# Editing a minibinder against a Myxococcales Roadblock/LC7 protein

The target was a Roadblock/LC7 domain-containing protein from a Myxococcales bacterium.

Target sequence: MGATRRLKTMRAILQKIVEETPGARGAIIMGYDGIVIERYKARGSEDFDIDTVVTEFSFRFTELRKAAESLDLGTATDIVLKMERGTMLFRGLTEEFFIVMVLGHSGQMGRGRWKLRQAVPELRAEF

Starting binder sequence: SIRIEVIFFFNFRSGSSERSADRLAEALVSFLEDEDGEIDLQIYINVSRSIADFVREFAEYLREAAKENGLNIRLDVYVEYSDH

In silico complex, binder last:
């Protein structure tokens, strides 16, 4: 019962940040082990396989985060991968989970990063 | 012919060393090693002034490691100081 309510809350937060970021195709919360917690796909992006696309890069993000932490350098807070076909915005959420927003080629990266930053405290409250 | 932009944001703690700079550079190269196009790499570092030498060493090691691994990168490093 409580877990189902938390997932609905997470989805609502993901919906809000996606809908408030022009050009966003979706957002996903994933564990560093590759397990998806929740996702939201923008209208018109229902056929986008966000899970497969994000998983391809999630293992590399996990390796980089671990490297920075094992060296006692601090944290890797965000990664932006901007490619011809789109942009992925990665941000750590907890020690076990991260969030990714995917933008199309014309998506607004600055707005997306800002919305992710604002959403992190709200999402953390649901773990 | 494919151009990829990769942007990293780090919050670094004080106390970093030359060995740490080299190891972080190696980890970043590993992150990028499967990319065969030109990589426009931007690194934004929020750091205390006490480790400014680390940032310079890190950039040098990263360029060297990328070259040794055949990566075609254009590297910009941007530093913001946050301590008082």
């Amino acid at each position: 019962m409580g877990a189902t309510r938390r997932l609905k809350t997470m989805r609502a937060i993901l919906q809000k940040i996606v809908e408030e970021t022009p050009g966003a195709r979706g957002a996903i919360i994933m564990g560093y082990d590759g397990i998806v917690i929740e996702r939201y796909k923008a209208r018109g992006s229902e056929d986008f396989d966000i899970d497969t696309v994000v998983t391809e890069f999630s293992f590399r993000f996990t390796e980089l985060r671990k490297a920075a932490e094992s060296l006692d350098l601090g944290t890797a807070t965000d990664i932006v991968l901007k490619m011809e076909r789109g942009t992925m915005l990665f941000r750590g959420l907890t020690e076990e989970f991260f969030i990714v927003m995917v933008l199309g080629h014309s998506g607004q990266m600055g707005r997306g990063r800002w919305k992710l930053r604002q959403a992190v405290p709200e999402l953390r409250a649901e773990f | 012919s494919i151009r990829i932009e990769v942007i990293f944001f780090f919050n670094f703690r004080s106390g970093s060393s030359e060995r740490s700079a080299d190891r972080l550079a190696e980890a970043l190269v590993s992150f990028l090693e499967d990319e065969d196009g030109e990589i426009d790499l931007q690194i934004y570092i929020n750091v205390s002034r006490s480790i400014a030498d680390f940032v310079r060493e890190f950039a040098e090691y990263l360029r060297e490691a990328a070259k040794e691994n055949g990566l075609n990168i254009r590297l910009d490093v941007y530093v913001e100081y946050s301590d008082h």

The structures and outcomes reported here are predictions from a structural model, plausible but untested by experiment.

## Round 1: E5→H

E5, in the binder's first strand, lay against target K82, forming a salt bridge as well as backbone hydrogen bonding. With E5→H, the design scored level with the start, which was retained. Histidine kept only the backbone bonding, and binder N11 lost its backbone link to target T75. The salt bridge appeared dispensable.

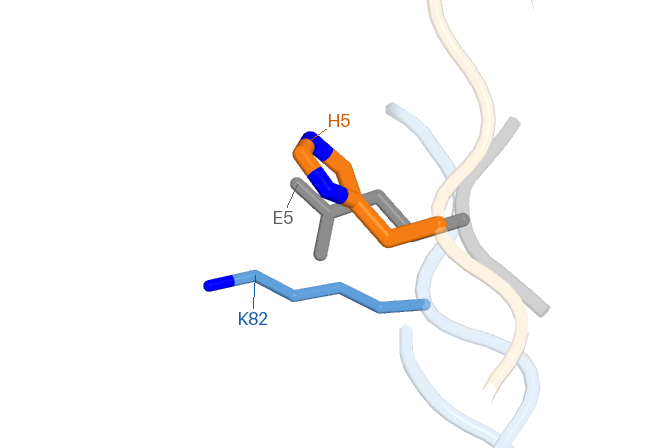
E5→H beside target K82, with the old side chain in gray, the new one in orange and target residues in blue. Only one of the repeated predictions is pictured each time, with dashes for its possible hydrogen bonds; the text counts only contacts that most of the models share.

## Round 2: F9→K and L28→N

Binder F9 paired its backbone with target strand residues T77 and D78 and rested against D78 and R113, while L28, in the binder's first helix, touched target L64. Together, F9→K and L28→N scored far below the start, and no reliable complex emerged. Lysine may have been repelled by R113, or asparagine may have been too polar for L64.

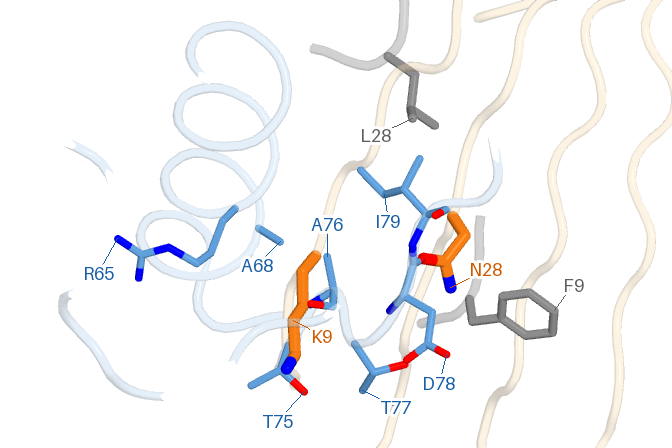
F9→K and L28→N overlaid on the earlier pose, near target T77, D78 and I79.

## Round 3: F9→R and F12→Y

This round combined F9→R, at the position facing target D78 and R113, with F12→Y, where the binder's strand met target L73. The variant was predicted to bind worse, and its placement was uncertain. Positive charge near R113 was again a possible cause, although the tyrosine's added hydroxyl could also have contributed.

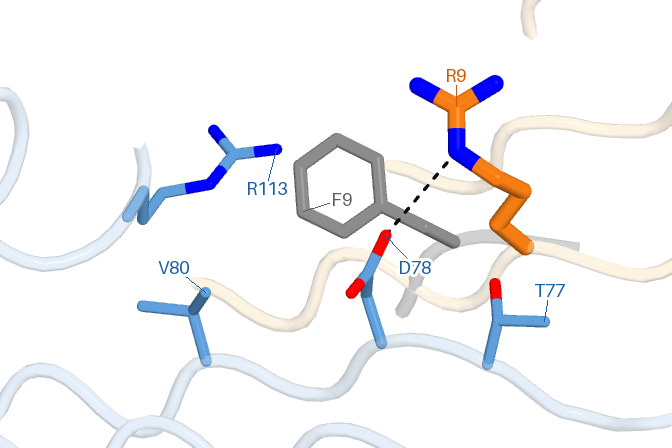
F9→R with target T77, D78, V80 and R113.

## Round 4: L28→M

L28→M exchanged the binder leucine touching target L64 for a more flexible hydrophobic residue. The score was essentially unchanged, and leucine stayed. Methionine only grazed L64, suggesting that a close fit here was not essential.

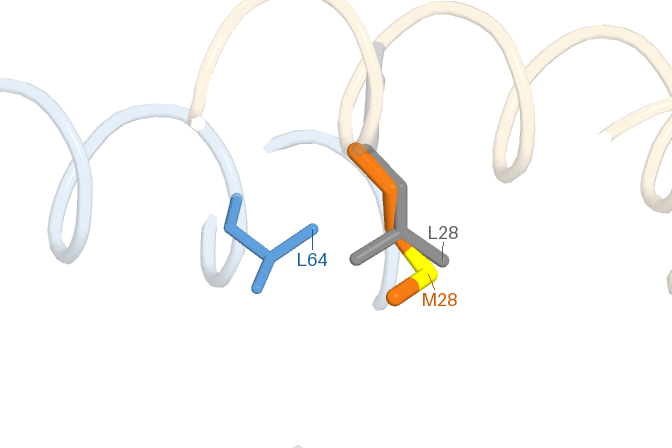
L28→M beside target L64.

## Round 5: F8→G

Binder F8 reached from the first strand to both L64 in a target helix and I79 in a target strand. F8→G was predicted to bind far worse, and the model could not place the binder reliably. Removing the ring probably left a hydrophobic cavity, and glycine may also have loosened the strand.

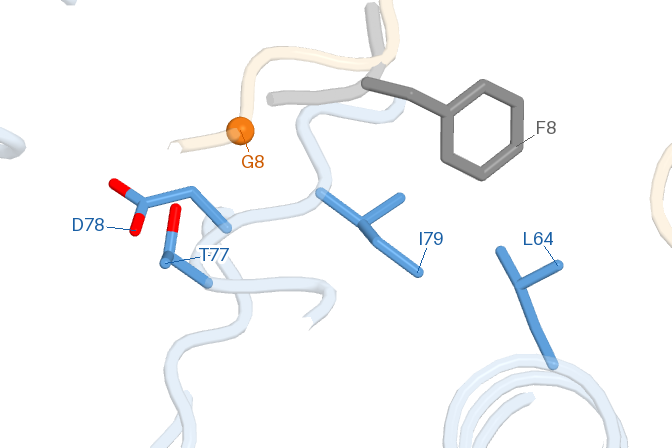
F8→G overlaid on the earlier pose, with target L64, T77, D78 and I79.

## Round 6: F10→M and F54→W

Binder F10 contacted target A76, and F54, in the binder's second helix, contacted target L73. The combination of F10→M and F54→W scored below the start, without a dependable binding arrangement. Both replacements were hydrophobic, so shape may have mattered, but neither edit could be singled out.

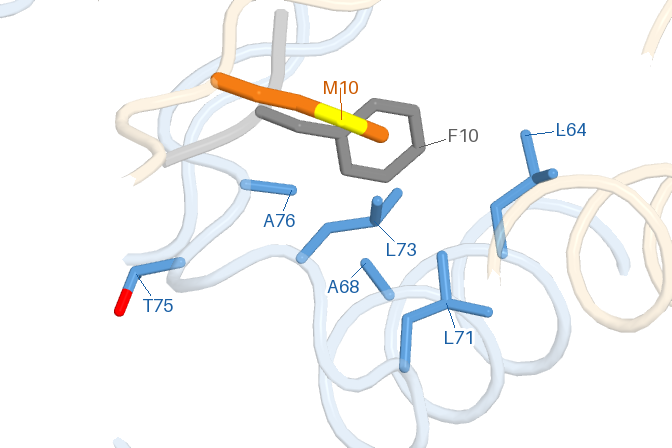
F10→M among target L64, A68, L73 and A76.

## Round 7: N11→D and F12→I

Binder N11 bonded through its backbone to target T75 and touched T77, while its neighbour F12 met target L73. N11→D with F12→I made no appreciable difference to the score and was not kept. Aspartate preserved the backbone bonding but lost the T77 contact, and isoleucine still reached L73. Position 12 apparently did not require an aromatic ring.

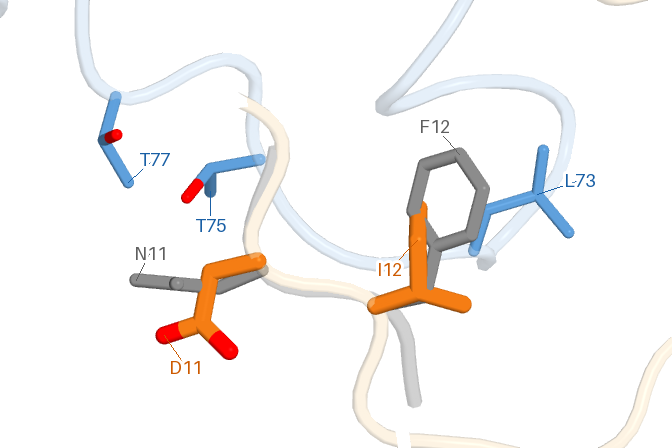
N11→D and F12→I with target L73, T75 and T77.

## Round 8: S20→T and F31→Y

In the binder's first helix, S20 touched target L73. F31 lay among target R60, L64, I79 and L81, with a backbone hydrogen bond to R60. Predicted binding was worse after S20→T and F31→Y, and the pose was unresolved. A hydroxyl may have been costly in the largely hydrophobic surroundings of position 31, or the branched threonine may have crowded L73.

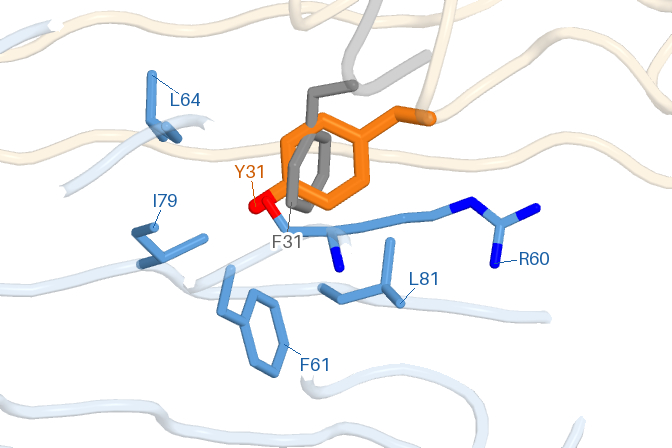
F31→Y among target R60, F61, L64, I79 and L81.

## Round 9: R23→K

R23, also in the binder's first helix, leaned against target L71. R23→K scored about the same as the start and was set aside. Lysine maintained the contact, probably because both side chains offer a hydrocarbon stem to the leucine.

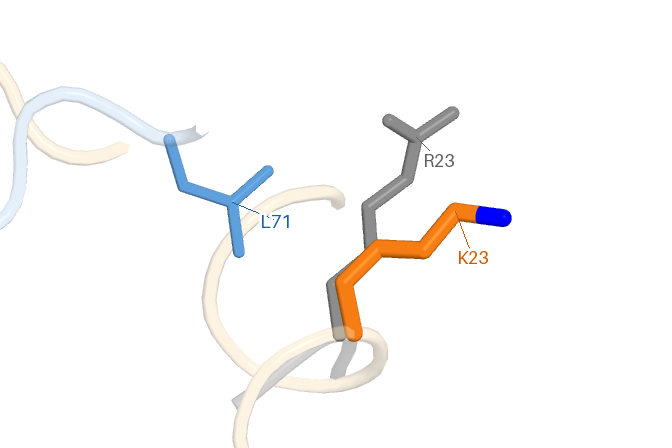
R23→K beside target L71.

## Round 10: F12→S and S20→M

Binder F12 and S20 both touched L73 in a target loop. F12→S and S20→M, shrinking one side chain and enlarging the other, scored below the start. No trustworthy pose was obtained. Since isoleucine had been tolerated at position 12, serine may have offered too little hydrophobic surface, though methionine at 20 could equally have been too large.

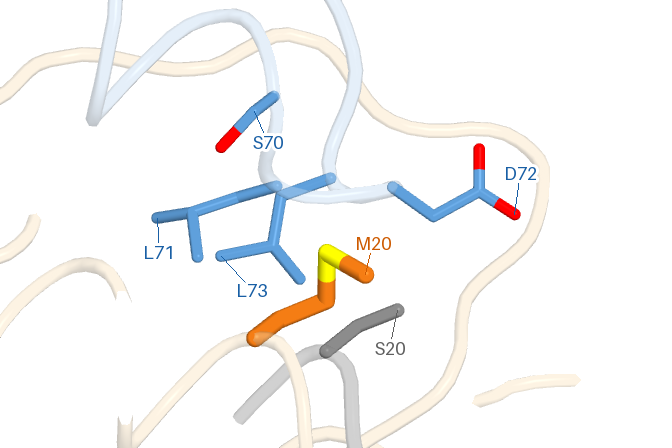
S20→M beside target S70, L71, D72 and L73.

## Round 11: D34→P and E35→L

In the loop after the binder's first helix, D34 brushed target R60 and E35 formed a salt bridge with it. With D34→P and E35→L, the variant was predicted to bind better and became the best design so far.

Proline settled against R60, and leucine reached target F57 and L81. Elsewhere, binder F10 and A27 gained contact with target L64, and binder S20 with target L71. Covering hydrophobic surface seemed to be worth more than the salt bridge, and proline may have stiffened the loop. The benefit could not be divided between the edits, and both were carried forward.

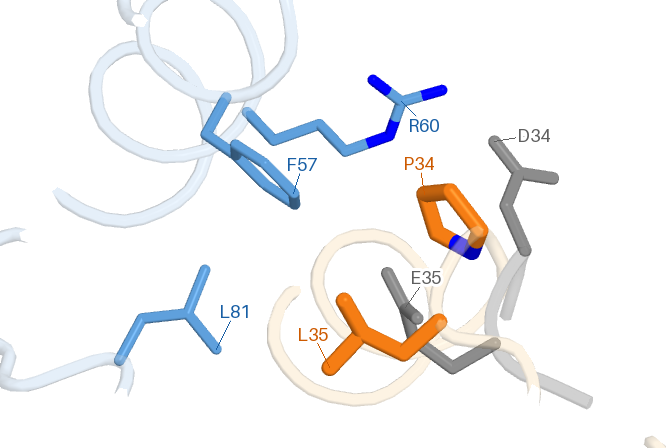
D34→P and E35→L with target F57, R60 and L81.

## Round 12: F8→R and S30→R

F8→R replaced the binder ring that spanned target L64 and I79, and S30→R altered a helix residue with a backbone hydrogen bond to target R60. The pair scored below the best design so far.

R30 kept that bond. R8 gained backbone bonding to target D78 but lost the hydrophobic contacts and lay near the like-charged target R113. Binder I7 moved from target V80 to I79, and binder F9 lost its bonding to target T77. These disturbances pointed to position 8, although the edits were not separated.

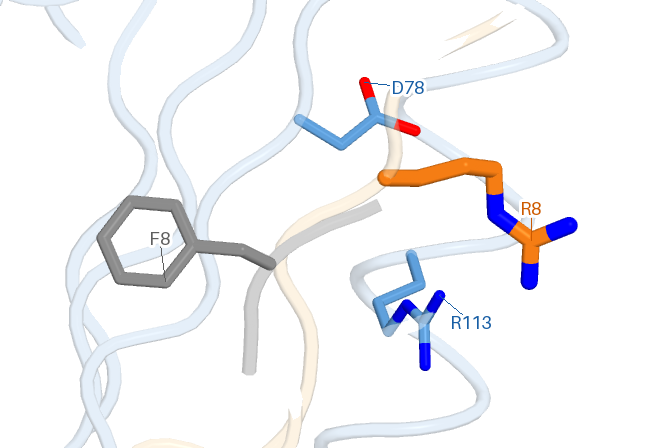
F8→R near target D78 and R113, with the old binder overlaid on the new pose.

## Round 13: F8→H

F8→H put a smaller, more polar ring in place of the binder phenylalanine touching target L64 and I79. It was predicted to bind worse than the best design so far.

The binder shifted, leaving histidine only loosely against the target stretch from L73 to A76. Binder E5 exchanged target K82 for a salt bridge with R113, and binder I7 lost its backbone pairing with target V80. A large nonpolar side chain at position 8 probably helped hold the strands in register.

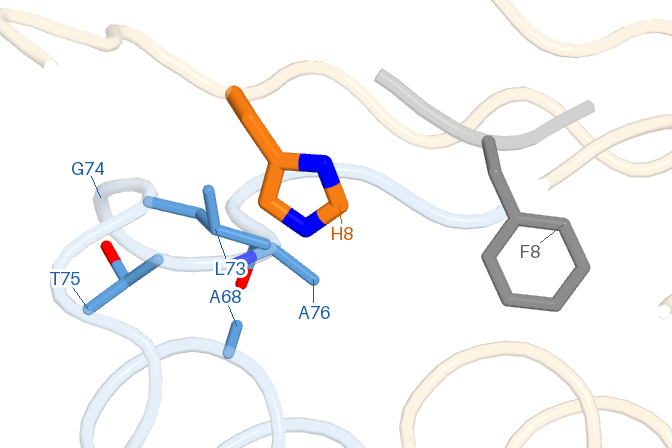
F8→H near target A68 and L73 to A76, with the old binder overlaid on the new pose.

## Round 14: R23→L

R23→L removed the charge from the binder residue resting on target L71. The variant scored on a par with the best design so far and was not adopted. Leucine still met L71, although binder F10, N11 and S30 lost their links to target L64, T77 and R60, respectively. As with lysine, hydrocarbon contact seemed sufficient.

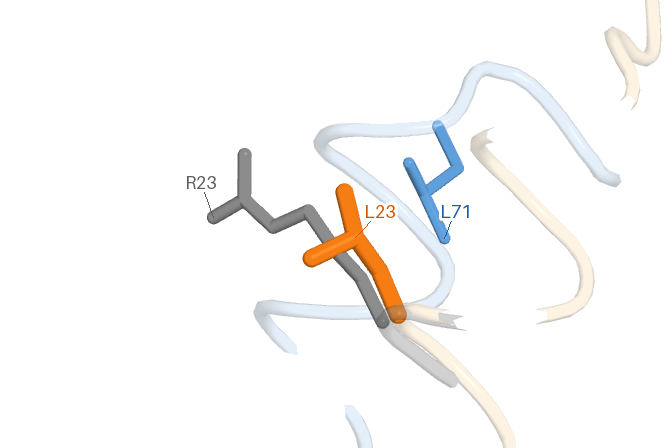
R23→L beside target L71.

## Round 15: S14→Y

S14, in the loop following the binder's first strand, made only glancing contact with target D72 and L73. S14→Y left predicted binding about where it was, so serine remained. The tyrosine found no consistent partner on the target, and its bulk apparently went unused.

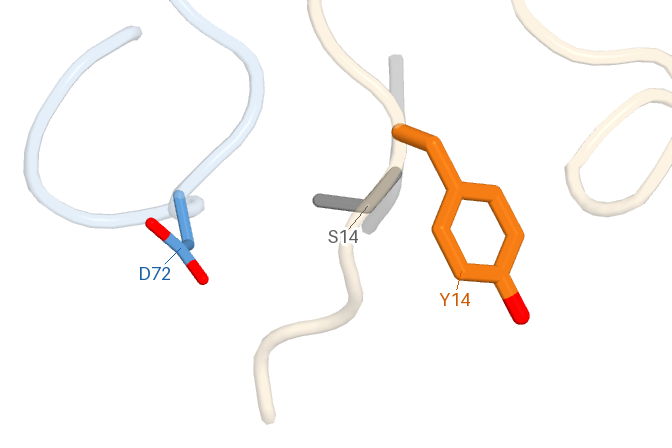
S14→Y near target D72.

## Round 16: I7→Y and F8→N

Binder I7 met target V80 through both backbone pairing and side-chain contact, next to F8 and its target partners L64 and I79. I7→Y with F8→N scored far below the best design so far, and the binder had no well-defined position. Losing the phenylalanine was a likely cause, given the earlier edits there, but the tyrosine's share was unknown.

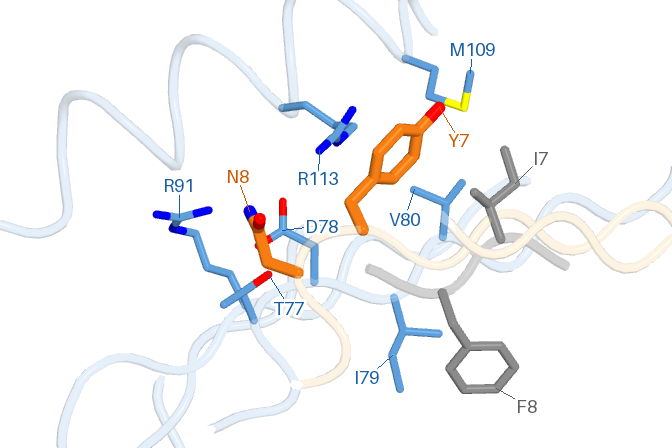
I7→Y and F8→N overlaid on the earlier pose, near target D78, I79, V80 and M109.

## Round 17: S14→N

S14→N placed an amide at the binder loop position that skimmed target D72 and L73. This variant scored above the best design so far and replaced it. Asparagine touched the same residues just as lightly, so the contacts did not explain the gain. It may have suited the loop's conformation better than serine or tyrosine.

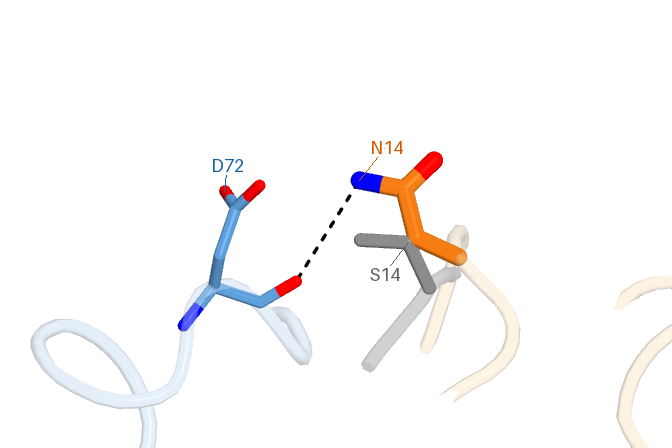
S14→N near target D72.

## Round 18: A27→Y

A27, in the binder's first helix, now sat at the edge of contact with target L64 and A67. A27→Y was predicted to bind far better than the best design so far and was carried forward. Tyrosine lay against A67 on the target helix. The target alanine's small side chain probably left room for a broad ring to cover surface that the binder's alanine could scarcely reach.

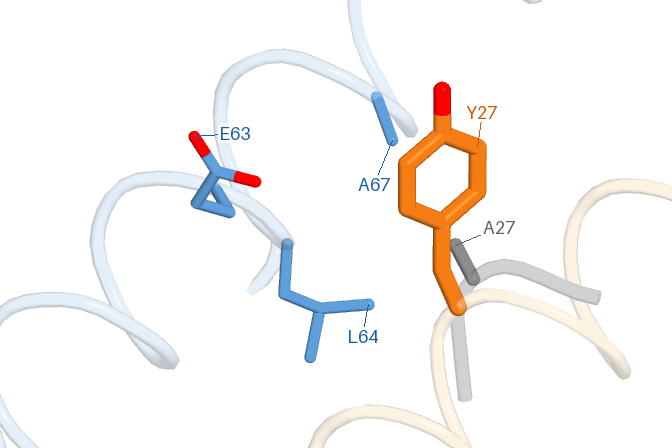
A27→Y with target E63, L64 and A67.

## Round 19: F54→L

F54→L shortened the side chain by which the binder's second helix reached target L73. The variant scored far below the best design so far and was discarded.

Leucine only just reached L73. Binder V6 and F31 gained contact with target L81, while binder L35 lost it and binder N11 lost contact with target T77. Phenylalanine's size probably allowed it to meet L73 while supporting the binder's core. Tryptophan had also accompanied a lower score, though alongside another edit.

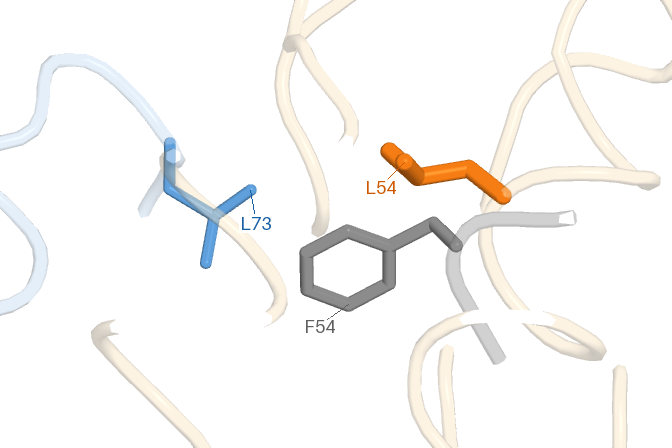
F54→L beside target L73.

## The final design and the target's preferences

The best design overall came from round 18 and carried S14→N, A27→Y, D34→P and E35→L. It scored far above the start, with a confidently predicted interface.

Final binder sequence: SIRIEVIFFFNFRNGSSERSADRLAEYLVSFLEPLDGEIDLQIYINVSRSIADFVREFAEYLREAAKENGLNIRLDVYVEYSDH

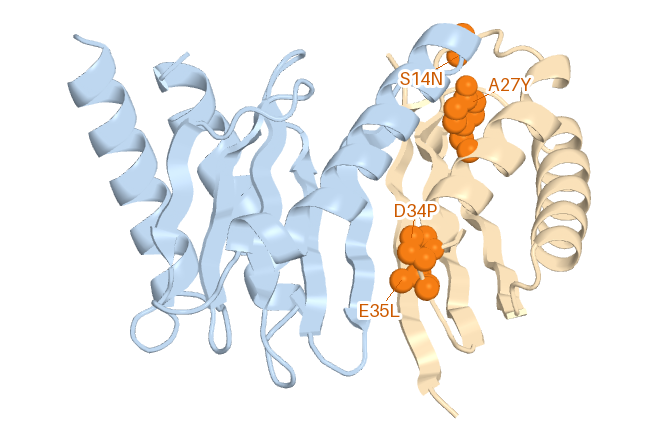
The final complex, with the target in pale blue, the binder in pale orange and side chains that differ from the start as orange spheres.

The predictions favored a binder strand whose positions 5, 7, 9 and 11 paired through the backbone with the target strand from T75 to K82. Phenylalanine at binder position 8, against target L64 and I79, was the clearest side-chain preference, since every variant replacing it scored lower.

Around target L73, the predictions favored phenylalanine at binder 54 and a hydrophobic residue at 12, with asparagine at nearby 14 for reasons that remained unclear. Along the target helix, they favored tyrosine at binder 27 over target A67, and proline and leucine together at binder 34 and 35, covering target F57, R60 and the adjacent strand's L81. Binder positions 5, 23 and 28 tolerated the single edits tried.

The predictions argued most clearly against small or polar residues at binder position 8 and against shortening F54. Evidence from paired edits also suggested avoiding positive charge at binder 8 or 9 near target R113, and retaining binder F10, S20 and F31, although their individual roles were not established.